Mutating a nanobody against a DUF3024 protein

The target is a DUF3024 domain-containing protein from Pseudomonadota: MSVIEDFNDSELWIIRTTLKERYRYGQNIEIQLADSELRLNPETPELTWCPTVYWEINPVSFVIFKTAPERYRCQFFYGENELYSTGIEEYDNISECVTTLLQMQADHEGKKNL

The starting binder is a 119-residue nanobody: EVQLVESGGGLVQAGGSLRLFCAASGFTFSSSIMAWLRQAPGKRREWVALILSDGTRMYAKSVKDRFTISRDNAKNTVSLQMNSLKPEDTAIYFCAKAKGLFPSSDASWGQGTQVTVSS

The predicted pose of the binder on its target:
């Protein structure tokens, strides 16, 4: 098993700042830190502990996993039966990761309102 | 109607173990996000562990490596194995059908089961 270091202060600052800029209208979105046990390679039984950042903007939940130094995966979720990810694509830039995650969720919400 | 019934709580000494169970009915269990939360006296309810329908498990950092969430889709049950218990784990533990990664006031949860860890 390999040990992945927690999100550093720079990474967390980027995530928090992006959320504040995107949701200026007085929403106070607090991120929470966790650890998730993930199967990073679906072809092996190996599980890896990945540092995780998550937050909620009711009714949507968001998660970013750190899968290696400067490597990230992300998902967003609607309710109990609607789970979405950006696929198996990984990001090597935390700012691009969080920005894309929020944009994909916003695009998804816009399609529901047509 | 969603029904969640917790069991397995009790009194245990620090360092001990307990296994909590949650029986679920009234919804499609295998495609639902399930969670365990706890509420200590005088404190807000906090999430402890969560399991997604795709098998992804998440734990609060305070319980990582001590607690294990699992689900049995054939029996519609969720369990929480709690090892190396500490007095600060004392709380009422709730099983929840999570609406997202964080339980909200709109989440469905049971009546709870008391866990008391004595020093």
């Amino acid at each position: 098993m390999s040990v992945i270091e927690d999100f550093n202060d720079s990474e967390l600052w980027i995530i928090r700042t992006t959320l504040k800029e995107r949701y200026r209208y007085g929403q106070n979105i607090e991120i929470q830190l966790a650890d998730s046990e993930l199967r990073l390679n679906p072809e092996t039984p190996e599980l890896t502990w990945c540092p995780t950042v998550y937050w909620e903007i009711n009714p949507v939940s968001f998660v970013i996993f750190k899968t290696a130094p400067e490597r990230y995966r992300c998902q967003f979720f609607y309710g109990e039966n609607e789970l979405y990810s950006t696929g198996i694509e990984e990001y090597d830039n935390i700012s691009e990761c969080v920005t894309t995650l929020l944009q994909m969720q916003a695009d998804h919400e816009g399609k529901k309102n047509l | 109607e969603v029904q969640l019934v917790e069991s397995g709580g009790g009194l245990v000494q620090a360092g001990g173990s307990l296994r909590l169970f949650c029986a679920a009915s009234g919804f499609t269990f295998s495609s639902s996000i399930m969670a365990w939360l706890r509420q200590a006296p005088g404190k807000r309810r906090e999430w402890v562990a969560l399991i997604l329908s795709d098998g992804t498990r998440m734990y609060a950092k305070s319980v990582k490596d001590r607690f294990t969430i699992s689900r049995d889709n054939a029996k519609n049950t969720v369990s929480l194995q709690m090892n190396s218990l500490k007095p600060e784990d004392t709380a009422i533990y709730f099983c929840a059908k999570a609406k997202g990664l964080f339980p909200s006031s709109d989440a469905s949860w049971g009546q709870g089961t008391q866990v008391t860890v004595s020093s």

The site lies mostly on the target's beta strands. It offers a largely nonpolar surface (Leu38, Tyr54, Val63, Phe65, Phe77 and Leu83) alongside the acidic Asp35, Glu37, Glu56 and Glu80. In the nanobody's second binding loop, CDR2, Arg57 and Tyr59 pair backbone to backbone with target Glu37 and Asp35. CDR3 rests against target Tyr54, and framework Lys61 and Lys64 form salt bridges with target Asp35.

Residues are numbered sequentially along each chain, not by an antibody scheme. Each mutant is made from, and compared with, the best design so far, called the parent. All structures and binding changes here are computed, and none is confirmed by measurement.

Does the Asp54→Tyr mutant lose affinity for the target? No, predicted affinity is preserved. The aspartate only grazes target Gln75, whereas the tyrosine lies against target Leu83. Binder Trp47, however, loses its hydrogen bond to target Gln32, so gain and loss may cancel. The parent stays.

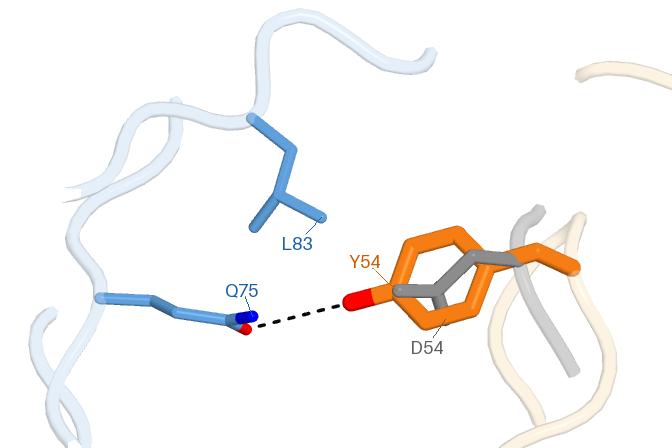
Asp54→Tyr near target Gln75 and Leu83, with the old side chain gray, the new one orange and target residues blue. Dashes in these pictures mark polar contacts in a single prediction; the text follows the consensus of the predictions, so the two can differ.

Is Met58→Tyr positive, negative or null for affinity? Negative, the prediction says. The methionine rests on target Tyr54, and the mutant cannot be placed reliably on the target. A rigid ring may fit poorly where a flexible chain can adapt.

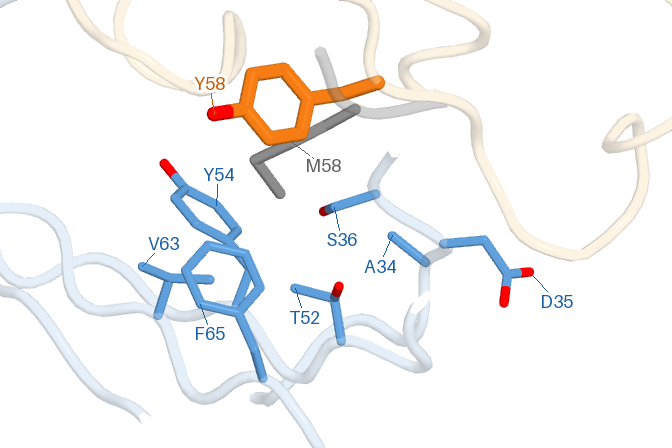
Met58→Tyr among target residues including Tyr54, Val63 and Phe65.

Does Ser53→Ala + Lys99→Glu make the nanobody less effective at binding? No, it is predicted to be about equally effective. Binder Ser53 has no stable contact, and Lys99 bonds to target Gly79 through its backbone, which a glutamate could also do. The mutant's pose is too uncertain to confirm that, and neither mutation is kept.

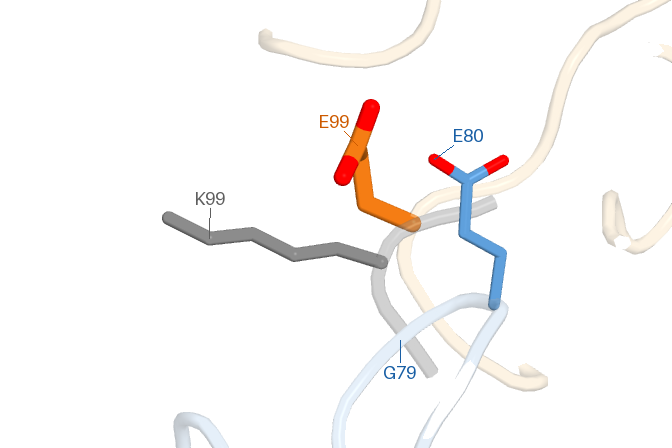
Lys99→Glu beside target Gly79 and Glu80.

How should Phe102→Leu rank against the parent? Above it in predicted binding. This CDR3 phenylalanine touches target Gln32, Tyr54, Trp55 and Glu56. Leucine keeps the Glu56 contact and adds a backbone hydrogen bond to it, although binder Trp47 loses its bond to target Gln32. The smaller side chain may let the loop settle against the strand. This mutant becomes the parent.

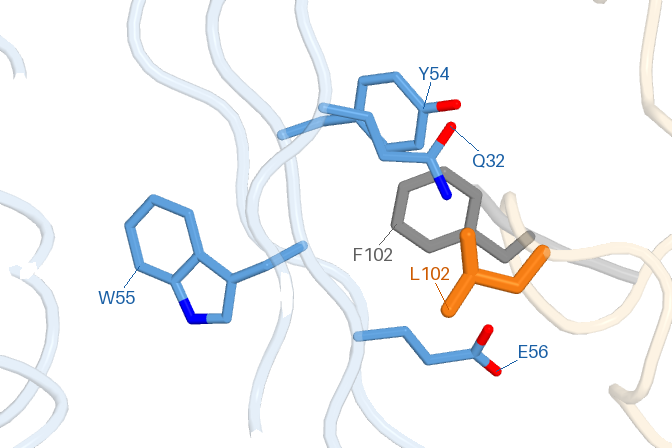
Phe102→Leu with target Gln32, Tyr54, Trp55 and Glu56.

Which way does affinity move with Leu52→Val + Ser105→Gly? Downward, by prediction. In CDR2, Leu52 leans on target Phe77, while Ser105 in CDR3 has no lasting contact. Valine may be too short to reach the ring, or glycine may loosen its loop, but there is no dependable pose to consult.

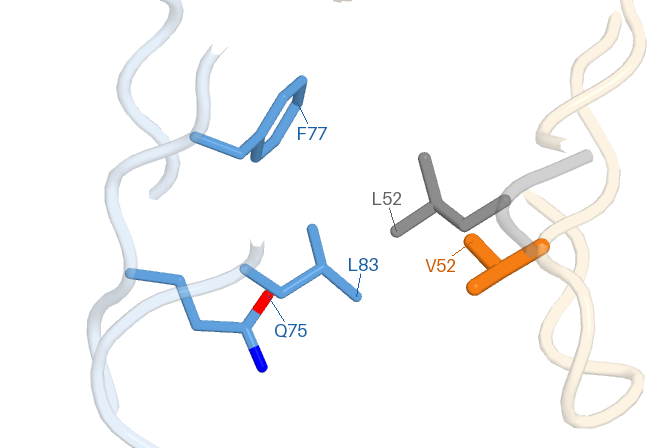
Leu52→Val near target Gln75, Phe77 and Leu83.

Would Leu101→Ile + Ser105→Asn hurt binding? No, it is expected to be essentially neutral. Binder Leu101 contacts target Tyr54, Ser61 and Phe77, with a backbone hydrogen bond to Ser61, and isoleucine retains only Tyr54. Neither residue at binder position 105 holds a contact. The contacts do not explain why the losses are tolerated, and the parent stands.

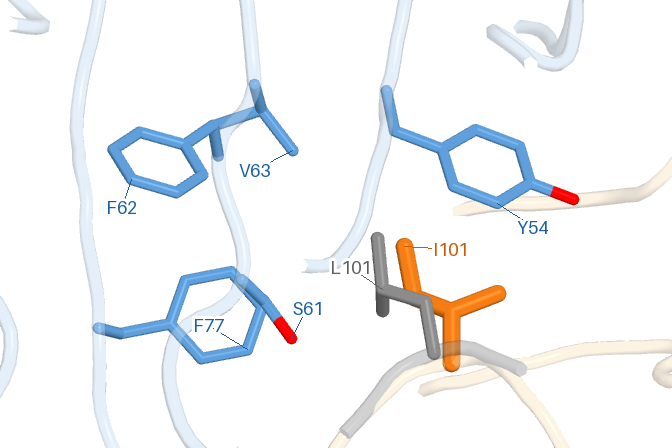
Leu101→Ile among target residues including Tyr54, Ser61 and Phe77.

Does the Tyr59→Phe + Ser105→Phe mutant lose affinity? Yes, predicted affinity falls. Binder Tyr59 pairs with the backbone of target Asp35 and lies against Trp49, while binder Ser105 has no steady partner. The mutant's placement is uncertain, and either the missing tyrosine hydroxyl or the bulky new ring in CDR3 could be responsible.

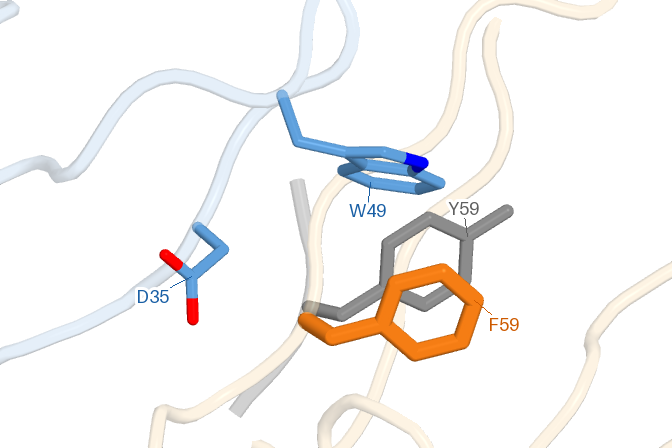
Tyr59→Phe beside target Asp35 and Trp49.

Is Met58→Asn positive, negative or null? Strongly negative for predicted affinity. In this parent the methionine touches target Val63, and the mutant yields no trustworthy pose. Asparagine is shorter and polar, so it probably leaves that nonpolar surface poorly covered.

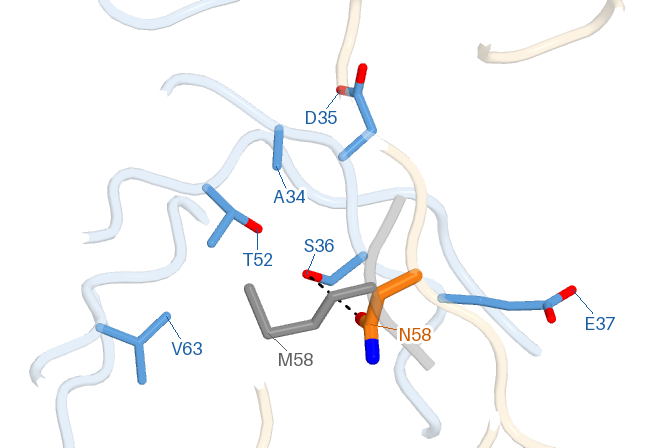
Met58→Asn with target Ala34 through Glu37, Thr52 and Val63.

Does Ser53→Ile + Met58→Tyr make the binder less effective? Yes, it is predicted to be far less effective. Ser53 only brushes target Leu83, Met58 sits against target Val63, and neither replacement can be located with confidence. Tyrosine at 58 was already unfavorable alone. Isoleucine may add crowding, though the parent has also changed since then.

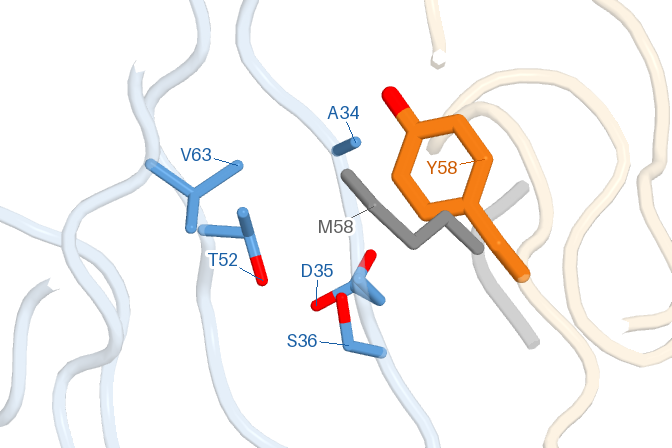
Met58→Tyr near target Ala34, Asp35, Ser36, Thr52 and Val63.

Where does Leu101→Trp + Leu102→His rank against the parent? About level in modelled binding. Tryptophan keeps target Tyr54 and Phe77 and reaches Phe65, while histidine touches target Tyr54, Glu56 and Ser61. Binder Trp47 regains its bond to target Gln32. Against that, both leucines' backbone hydrogen bonds disappear, as do packing by binder Ile33 and Met58 and the salt bridge from binder Lys64. The trade appears even, and the leucines stay.

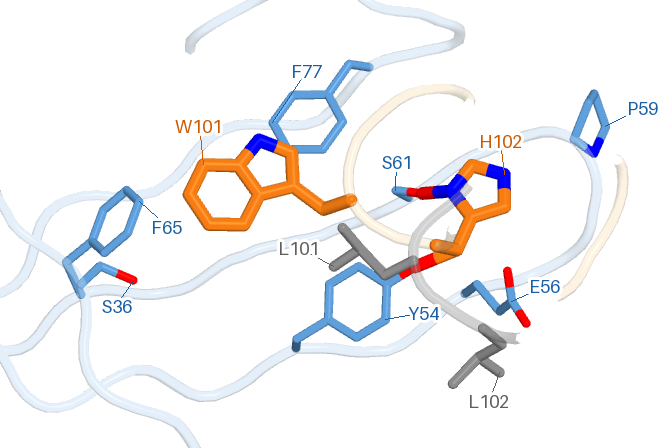
Leu101→Trp + Leu102→His among target residues including Tyr54, Glu56, Ser61, Phe65 and Phe77.

In which direction does Thr56→Tyr move affinity? Sharply downward in the prediction. This CDR2 threonine nestles against target Leu38. A long aromatic side chain may be too much for the space, although the mutant has no reliable pose to show it.

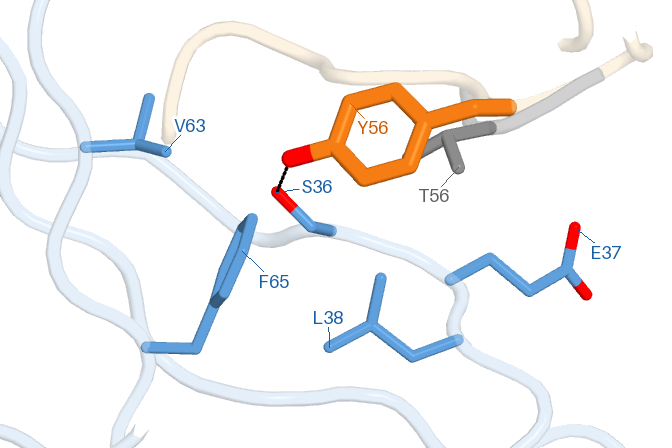
Thr56→Tyr near target residues including Leu38, Val63 and Phe65.

Would binding suffer with Ser53→Ala + Leu102→Phe? Yes, it is expected to. Ser53 has only a glancing contact with target Leu83, whereas Leu102 touches target Glu56 and makes a backbone hydrogen bond to it. The new pose is unresolved. Restoring phenylalanine is the likelier cause, since it reverses a mutation that helped on its own.

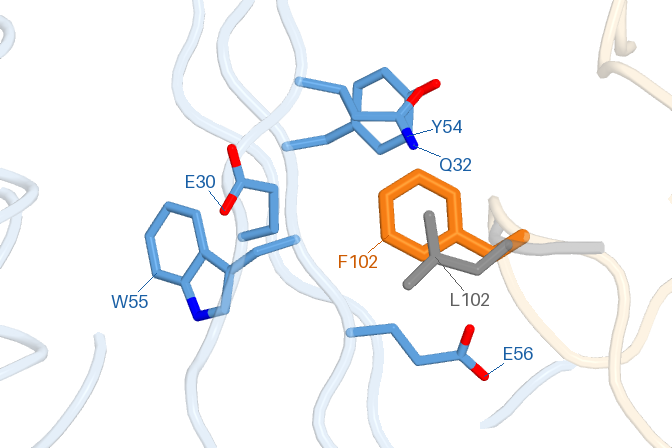
Leu102→Phe with target Glu30, Gln32, Tyr54, Trp55 and Glu56.

Does the Thr56→Ile + Lys99→Glu mutant lose affinity? No, it makes a large predicted gain. Isoleucine keeps threonine's contact with target Leu38 and also engages Phe65. Binder Lys99 only skimmed the target around Gly79, and the glutamate sits near target Glu80, a like charge that should repel it. Better nonpolar packing at 56, without a ring's bulk, is the more plausible explanation, but neither mutation is tested alone. Both enter the new parent.

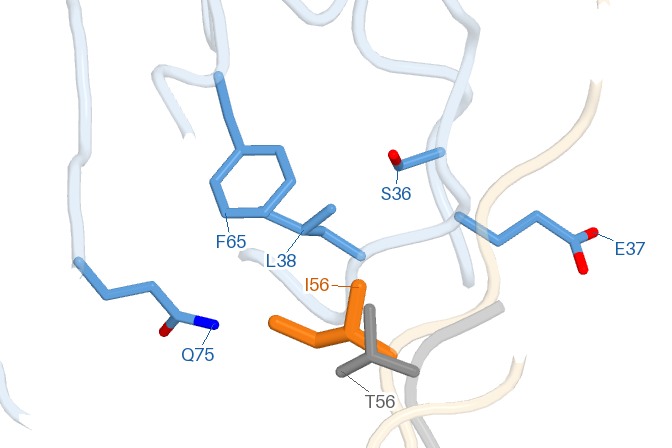
Thr56→Ile among target residues including Leu38, Phe65 and Gln75.

Should Leu52→Arg be rated positive, negative or null? Negative for computed affinity. Leucine's packing against target Phe77 gives way to faint contacts with Gln75 and Leu83. Binder Asp54, Ile56 and Met58 also lose packing, though binder Lys61 and Leu101 gain some. A long, charged side chain seems to unsettle CDR2 on this nonpolar patch.

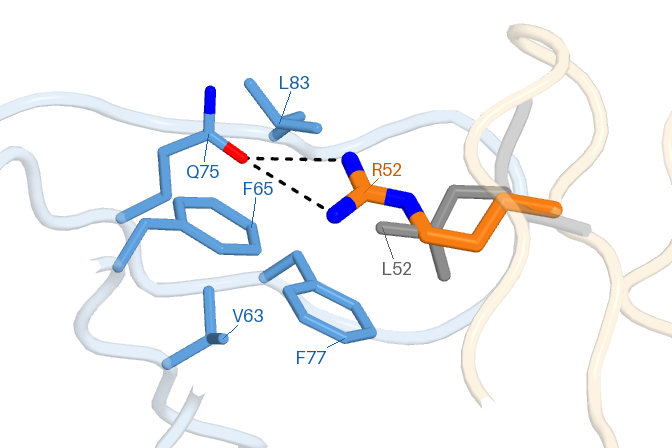
Leu52→Arg with target Val63, Phe65, Gln75, Phe77 and Leu83.

Does Ser105→Asn leave the nanobody less effective at binding? No, the prediction has it about equally effective. In the current parent the serine hydrogen-bonds to target Glu56, and asparagine makes no lasting contact. That bond apparently adds little, perhaps because water can replace it. Serine stays.

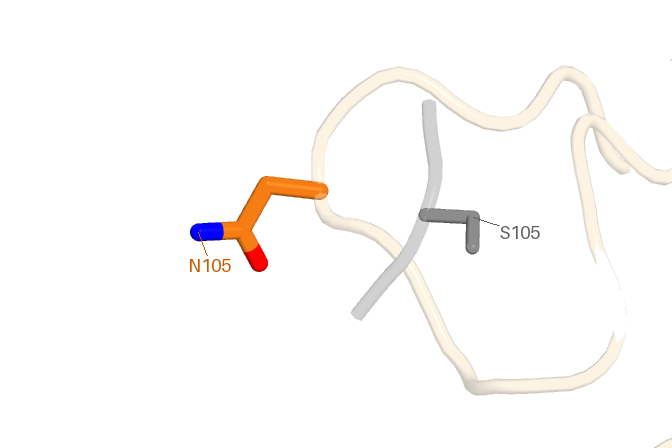
Ser105→Asn, with the old binder laid onto the new pose and no target residue close enough to draw.

How does Ile33→Met + Ala98→Lys rank against the parent? Above it in predicted binding. In CDR1, Ile33 touches target Phe77 and Gly79, and methionine keeps only Phe77. In CDR3, Ala98 grazes target Gly79, while lysine finds no steady partner. Elsewhere, binder Leu101 gains a backbone hydrogen bond to target Glu56, as binder Met58 and Leu102 lose contact with target Val63 and Tyr54, respectively. The benefit may come from a shift in CDR3 and cannot be assigned to either mutation. Both are carried forward.

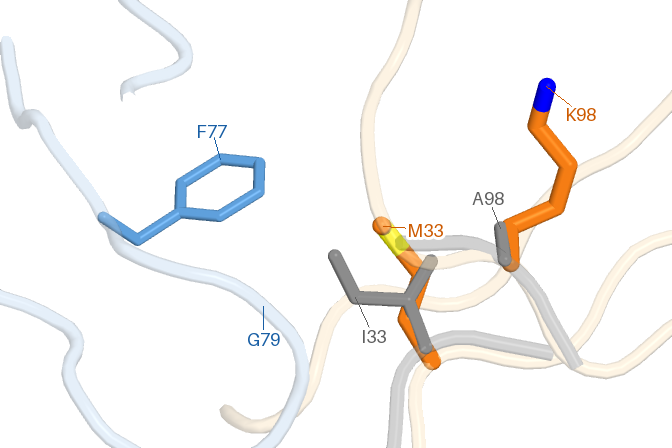
Ile33→Met + Ala98→Lys near target Phe77 and Gly79.

Which way does Asp54→Ser + Met58→Val take affinity? Steeply downward, as modelled. Asp54 rests on target Leu83, which serine hardly reaches. Met58 lies against target Tyr54, whereas valine merely brushes target Ala34, Asp35 and Ser36. Binder Leu102 picks up target Gln32, but hydrogen bonds vanish between binder Ser31 and target Asn81, and between both CDR3 leucines and target Glu56. Shortening these CDR2 side chains may disturb the seating of the other loops.

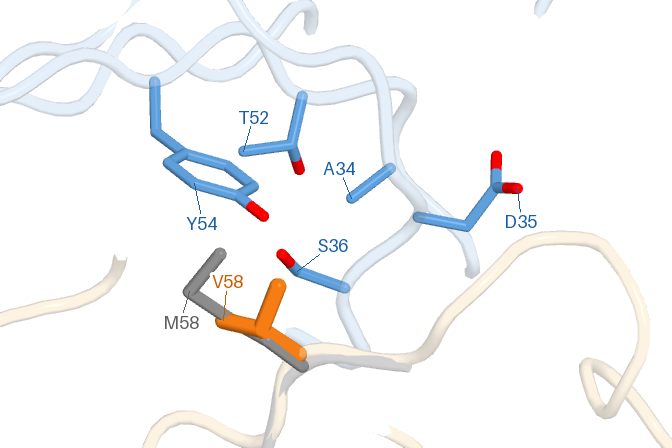
Met58→Val with target Ala34, Asp35, Ser36, Thr52 and Tyr54.

Would Asp54→Asn + Leu102→Val hurt binding? Yes, predicted binding suffers badly. Asparagine preserves the contact with target Leu83. Valine still touches target Glu56 but loses the backbone hydrogen bond to it, as does binder Leu101, and binder Ser31 parts from target Asn81. Valine branches next to the backbone and may distort the loop, though the asparagine could also contribute.

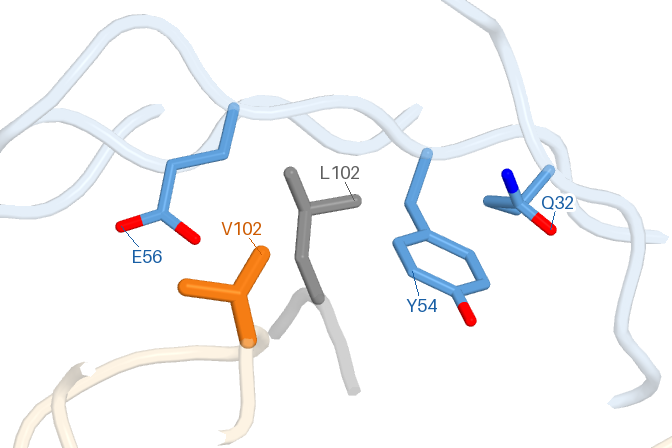
Leu102→Val beside target Gln32, Tyr54 and Glu56.

The best design overall carries Ile33→Met + Thr56→Ile + Ala98→Lys + Lys99→Glu + Phe102→Leu. It is predicted to bind far better than the starting nanobody, with a confidently modelled interface.

Its sequence is: EVQLVESGGGLVQAGGSLRLFCAASGFTFSSSMMAWLRQAPGKRREWVALILSDGIRMYAKSVKDRFTISRDNAKNTVSLQMNSLKPEDTAIYFCAKKEGLLPSSDASWGQGTQVTVSS

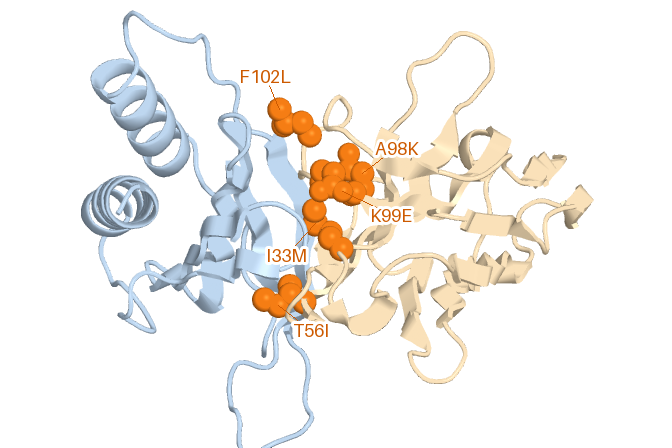
The final complex, with the target pale blue, the binder pale orange and side chains that differ from the start as orange spheres.

The predictions favor a binder that combines backbone hydrogen bonds to the target's strands with medium-sized nonpolar side chains on their surface. Binder Arg57 and Tyr59 pair with target Glu37 and Asp35, while Leu101 and Leu102 make backbone bonds to target Glu56. For packing, the favored residues are Met33 and Leu52 on target Phe77, Ile56 on target Leu38 and Phe65, and a flexible Met58 on target Tyr54. Binder Trp47 also meets that tyrosine, and binder Lys61, Lys64 and Lys97 form salt bridges with the target's acidic residues, though none of these is tested by mutation.

The predictions argue most clearly against replacing binder Met58 with a ring or a short polar group, putting arginine at 52 or tyrosine at 56, and returning to phenylalanine at 102. Valine at 52, 58 or 102 also looks unfavorable, but appears only in double mutants. Binder positions 101 and 105 tolerate some variation, and extra aromatic contact at 54 or 101 brings no predicted gain.